Antibody variants against Bacillus cereus 3-dehydroquinate dehydratase

A phenylalanine projects from a helix of Bacillus cereus 3-dehydroquinate dehydratase, and both chains of this antibody Fv gather around it. All structures and binding effects here are computed, not measured.

Target: MKKVLLVNGPNLNRLGVREVNVYGKGTLATLEADMKQEAETMGVELECFQSNHEGAIIDRIHEAEDIYEGIILNPGAFTHYSYAIRDAIASISIPVIEVHISNIHQRESFRHESVTAAVCAGQIVGFGFYGYKLALFALMEKLREA

Starting antibody: VH: QVQLQESGPGLVKPSETLSLTCTVSGFSIGDAELHWVRQAPGKGLEWLGVIGPFDLPIYNTPFTSRLTISVDTSKNQFSLKLSSVTAADTAVYYCARQKDDAFDHWGQGTLVTVSS VL: EIVLTQSPDFQSVTPKEKVTITCRASQSVKKVLHWYQQKPDQSPKLLIKHATTLQSGIPSRFSGSGSGTDFTLTINSLEAEDAATYYCQQTSFMTLTFGQGTKLEIK

Numbering is sequential along each chain. Antibody residues are labelled heavy or light, and the rest belong to the target.

That phenylalanine is Phe110, initially surrounded by heavy Glu33, Val50 and Gln98 and light Met94 and Leu96. Heavy Glu33 also forms salt bridges with Arg107 and Arg111. Each round mutates the baseline, the best design so far.

In round one, with light serine 92 to asparagine and light phenylalanine 93 to lysine in place, the binder is predicted to roughly match the baseline. Light Lys93 lies against Glu113 as the phenylalanine does and adds a salt bridge, while light position 92 stays peripheral. The new charge pair brings no net gain here, and neither mutation is kept.

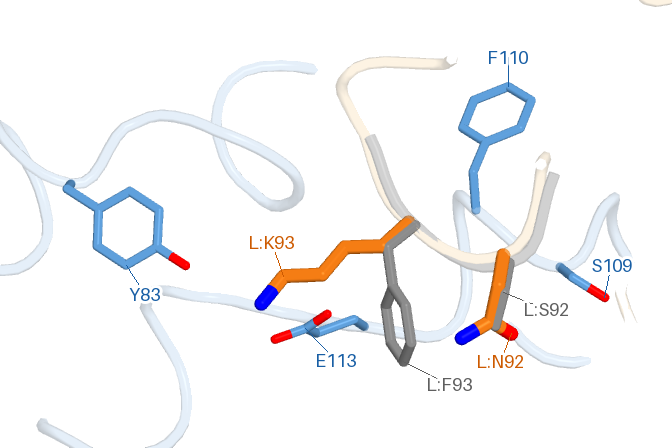
Light Asn92 and Lys93 (orange) replace serine and phenylalanine (gray), shown with target Ser109, Phe110 and Glu113 (blue). Throughout, dashed lines are the polar contacts of just the one model drawn; the text counts only contacts that most of the models share.

Binding after heavy glutamine 98 to tryptophan and heavy aspartate 101 to asparagine is predicted to be far weaker. In the baseline, these CDR-H3 residues hold one stretch of the target: the glutamine rests on Glu108 and Phe110, and the aspartate hydrogen-bonds to Ser109. The variant cannot be placed reliably, so crowding by the tryptophan is only a guess. Both mutations are dropped.

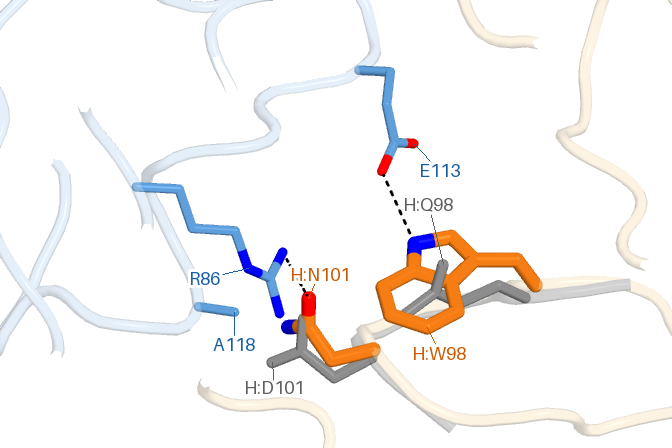
Heavy Trp98 and Asn101 appear with target Arg86, Glu113 and Ala118, the old binder overlaid on the new pose.

From what the model says, heavy leucine 56 to aspartate with light phenylalanine 93 to lysine likely enhances binding. The CDR-H2 leucine lies against Pro10 and Asn11, whereas the aspartate pairs with Arg107 and Arg111. Light Lys93 again bridges to Glu113. Round one suggests that the acid between the arginines matters more, though neither mutation is tested alone. Both enter the baseline.

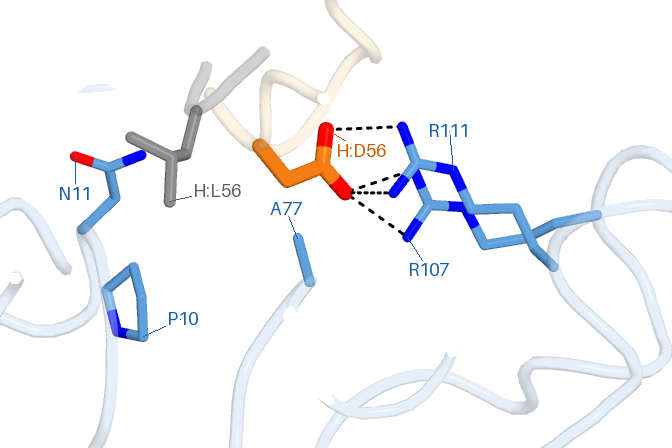
Heavy leucine 56 to aspartate is shown with target Pro10, Asn11, Arg107 and Arg111.

If this binder takes heavy glycine 52 to aspartate and heavy aspartate 56 to threonine, it is expected to bind about as strongly. The threonine leaves the two arginines for Pro10 and Asn11. Heavy Asp52, however, reaches Arg107, and heavy Asp55 picks up both Arg107 and Arg111. Neighbouring acids can apparently cover for one another. The baseline stays.

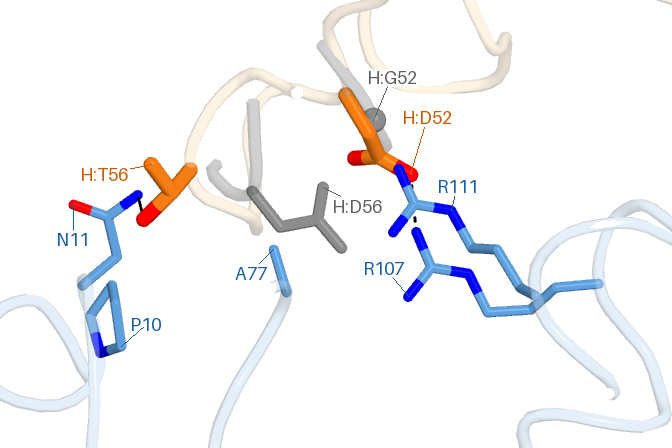
The new heavy Asp52 and Thr56 appear with target Pro10, Asn11, Arg107 and Arg111.

In the variant with heavy valine 50 to aspartate and light serine 92 to threonine, predicted recognition is essentially intact. The aspartate keeps the valine's contact with Phe110 and adds a salt bridge to Arg111, while light position 92 still only grazes the target. Heavy Ile58 and light Met94 come off Phe110, which may offset the added bridge. Neither mutation is retained.

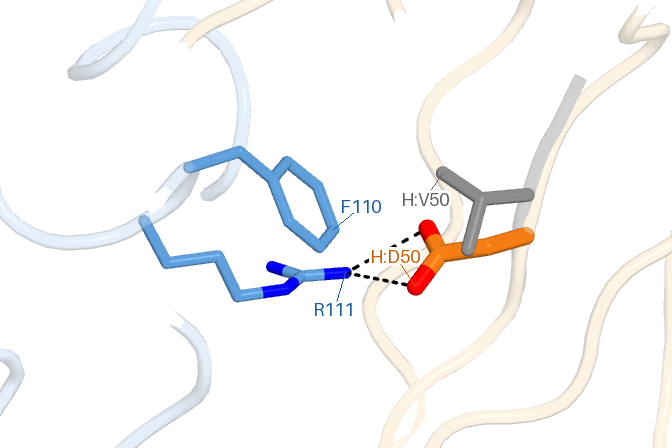
Heavy valine 50 to aspartate is shown with target Phe110 and Arg111.

With heavy glycine 30 to histidine and heavy aspartate 55 to threonine in place, the binder is predicted to fall far below the baseline. Heavy Asp55 pairs with Arg14 and Arg18, and the threonine abandons both for Arg111. Heavy Gly52 also loses its backbone bond to Arg18. Since heavy position 30 remains marginal, a disturbed CDR-H2 seems the likelier cause. The pair is discarded.

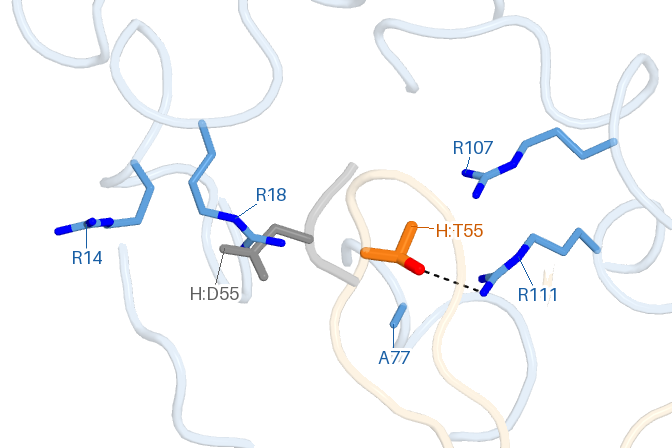
Heavy aspartate 55 to threonine is shown with target Arg14, Arg18 and Arg111.

Binding after heavy isoleucine 58 to tryptophan is computed to be weaker. The isoleucine fits among Ala77, Tyr81 and Phe110, while the indole lies on His80 and Tyr81, giving up Ala77 and Phe110. This space probably suits a compact hydrophobic side chain better than a broad ring, and the isoleucine stays.

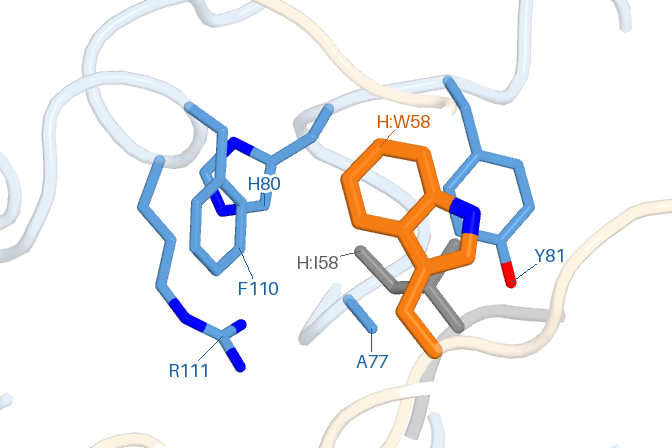
Heavy isoleucine 58 to tryptophan is shown with target Ala77, His80, Tyr81 and Phe110.

By the model's account, heavy proline 53 to glutamate with heavy aspartate 55 to tryptophan likely has little effect on binding. The tryptophan forfeits the salt bridges to Arg14 and Arg18, but keeps the backbone bond to Asn11 and spreads over Arg18 and Glu19. Heavy position 53, previously marginal, gains a backbone bond to Tyr23. These contacts may compensate for the lost charge pairs. The baseline is unchanged.

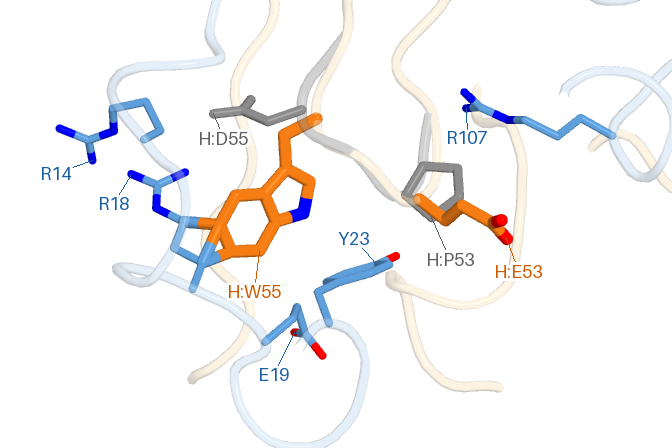
The new heavy Glu53 and Trp55 appear with target Arg14, Arg18, Glu19 and Tyr23.

If the binder takes heavy glutamate 33 to aspartate and heavy lysine 99 to arginine, it is expected to bind less strongly. The shorter CDR-H1 acid still bridges to Arg107 and Arg111, but now sits near the negative charge of Glu108. Heavy Asp55 loses its bridge to Arg14, and heavy Asp56 its bridge to Arg107. Heavy position 99 hardly engages either way, so repulsion and loop displacement are plausible causes. Neither mutation is kept.

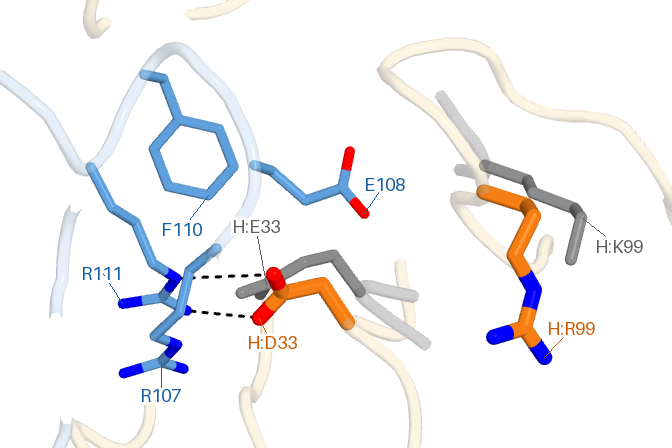
The new heavy Asp33 and Arg99 appear with target Arg107, Glu108 and Arg111.

In the variant with heavy glycine 52 to aspartate and heavy phenylalanine 54 to aspartate, modelled recognition is about the same. Heavy Asp52 and Asp55 gain bridges to Arg107 as heavy Asp56 loses its own. Where the phenylalanine covers Val22, Tyr23, Ser102 and Arg107, heavy Asp54 lies against Arg18 and the like-charged Glu19. Gains and losses seem to cancel, and the baseline stands.

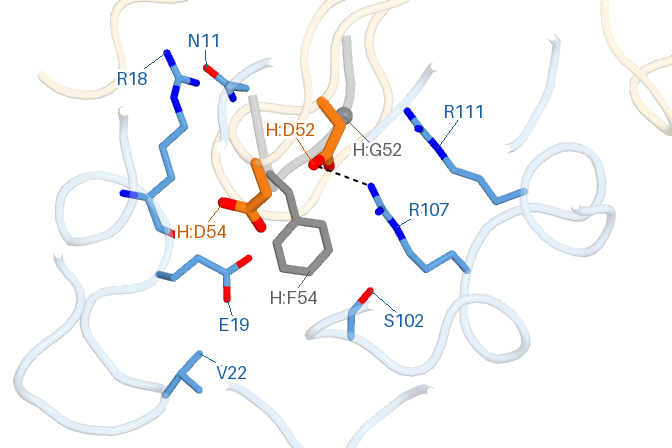
The new heavy Asp52 and Asp54 appear with target Arg18, Glu19, Ser102 and Arg107.

With heavy proline 57 to threonine in place, the binder is predicted to outperform the baseline. Both residues merely brush Asn11 and Ala77, so contacts do not explain the gain. Releasing the proline's backbone constraint might let CDR-H2 settle more comfortably. The threonine is carried forward.

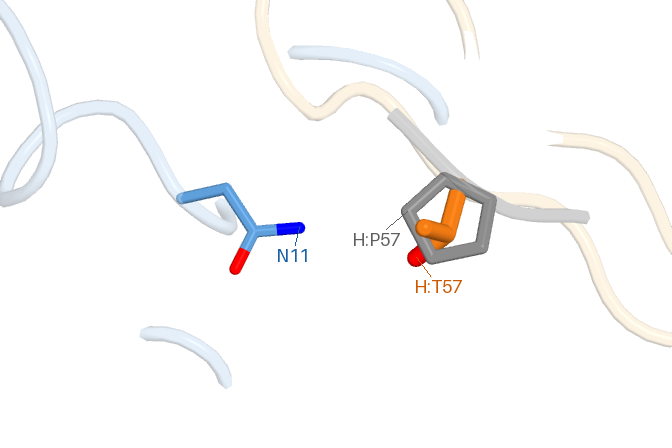
Heavy proline 57 to threonine is shown with target Asn11.

Binding after heavy phenylalanine 54 to glutamate and light methionine 94 to alanine is predicted to be stronger. The ring, which in this baseline rests on Val20 and Ser102, gives way to an acid that hydrogen-bonds to Ser102 and pairs with Arg107. Light Ala94 surrenders most of the methionine's contact with Phe110. The polar contacts plausibly drive the gain, though the mutations are not separated. Both join the baseline.

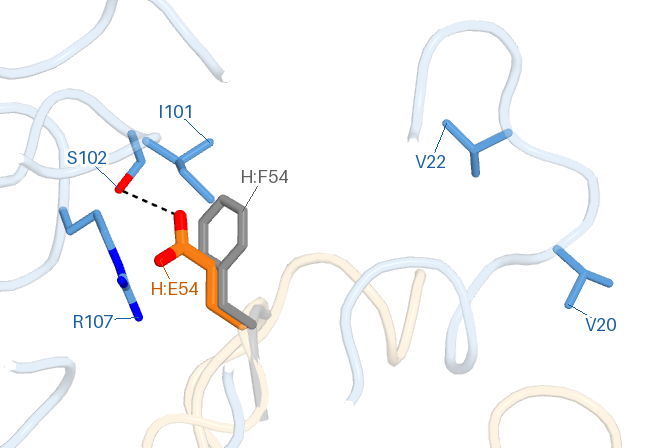
Heavy phenylalanine 54 to glutamate is shown with target Val20, Ser102 and Arg107.

From what the model says, heavy glutamate 54 to arginine with heavy aspartate 55 to glycine likely diminishes binding greatly. The arginine loses Ser102 and Arg107 and only skims Ile101. The glycine keeps the backbone bond to Asn11 but has nothing to offer Arg14 or Arg18. Removing two acids and adding a positive charge presumably clashes with this basic surface. Both mutations are set aside.

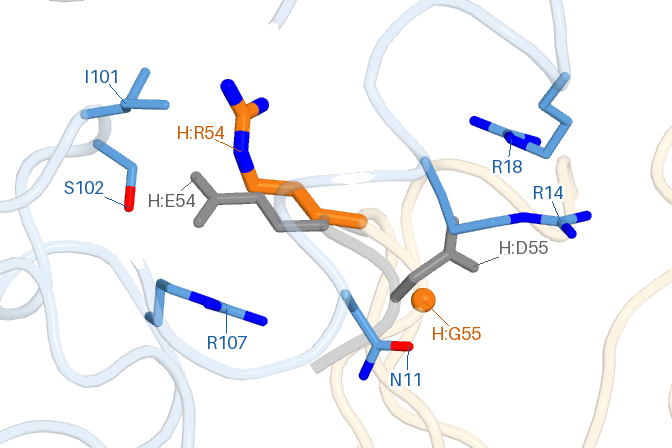
The new heavy Arg54 and Gly55 appear with target Arg14, Arg18, Ser102 and Arg107.

If the binder takes heavy proline 53 to glycine and heavy glutamate 54 to aspartate, it is expected to bind less strongly. Local contacts survive: the glycine keeps the backbone bond to Arg18, and the aspartate still reaches Ser102 and Arg107. Next door, however, heavy Asp55 loses its Arg14 bridge and its packing against Asn11. A shorter acid, a looser backbone or both may shift the loop. The baseline is retained.

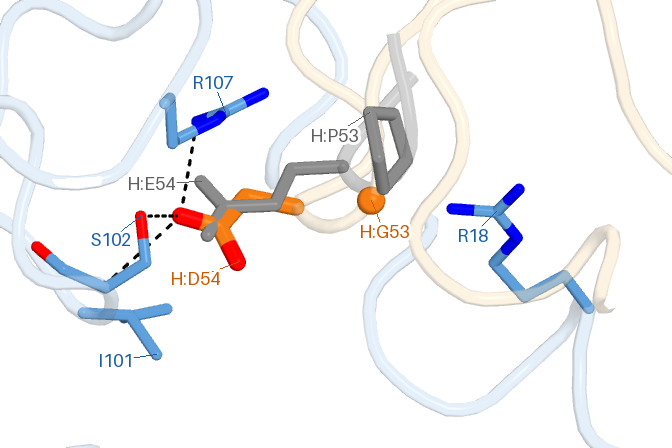
The new heavy Gly53 and Asp54 appear with target Arg18, Ser102 and Arg107.

The best design comes from round twelve and is predicted to bind far better than the start, with a confidently modelled interface. Its new residues are heavy Glu54, Asp56 and Thr57 and light Lys93 and Ala94.

Final antibody: VH: QVQLQESGPGLVKPSETLSLTCTVSGFSIGDAELHWVRQAPGKGLEWLGVIGPEDDTIYNTPFTSRLTISVDTSKNQFSLKLSSVTAADTAVYYCARQKDDAFDHWGQGTLVTVSS VL: EIVLTQSPDFQSVTPKEKVTITCRASQSVKKVLHWYQQKPDQSPKLLIKHATTLQSGIPSRFSGSGSGTDFTLTINSLEAEDAATYYCQQTSKATLTFGQGTKLEIK

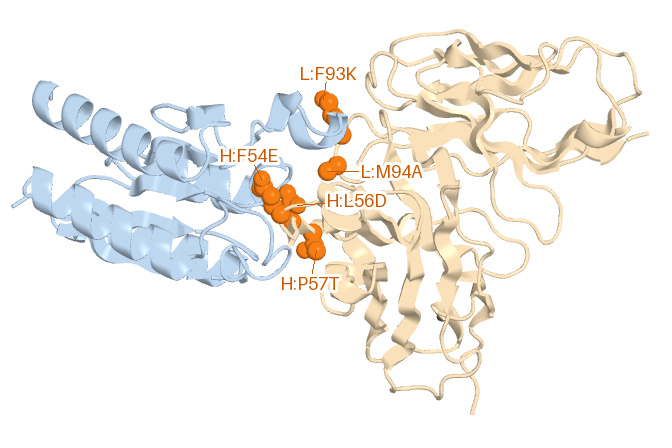
The final complex shows the target in pale blue and the binder in pale orange, with side chains changed from the start as orange spheres.

The predictions favor, above all, an acidic heavy chain facing the target's arginines. Heavy Glu33 and Asp56 share Arg107 and Arg111, heavy Glu54 reaches Ser102 and Arg107, and heavy Asp55 takes Arg14 and Arg18. Neighbouring acids or broad packing can apparently replace some of these pairs, and extra acids at heavy positions 50 and 52 bring no net gain in the combinations tried.

Around Phe110, the favored design keeps modest aliphatic side chains in heavy Val50, heavy Ile58 and light Leu96, alongside heavy Gln98. Heavy Asp101 hydrogen-bonds to Ser109, light Lys93 complements Glu113, and threonine is preferred to proline at heavy position 57. The predictions argue against tryptophan at heavy position 58. Less certainly, because the mutations come in pairs, they also discourage shortening heavy Glu33 or Glu54, a positive charge at heavy position 54, a small neutral residue at heavy position 55, and replacing heavy Gln98 and Asp101 with tryptophan and asparagine.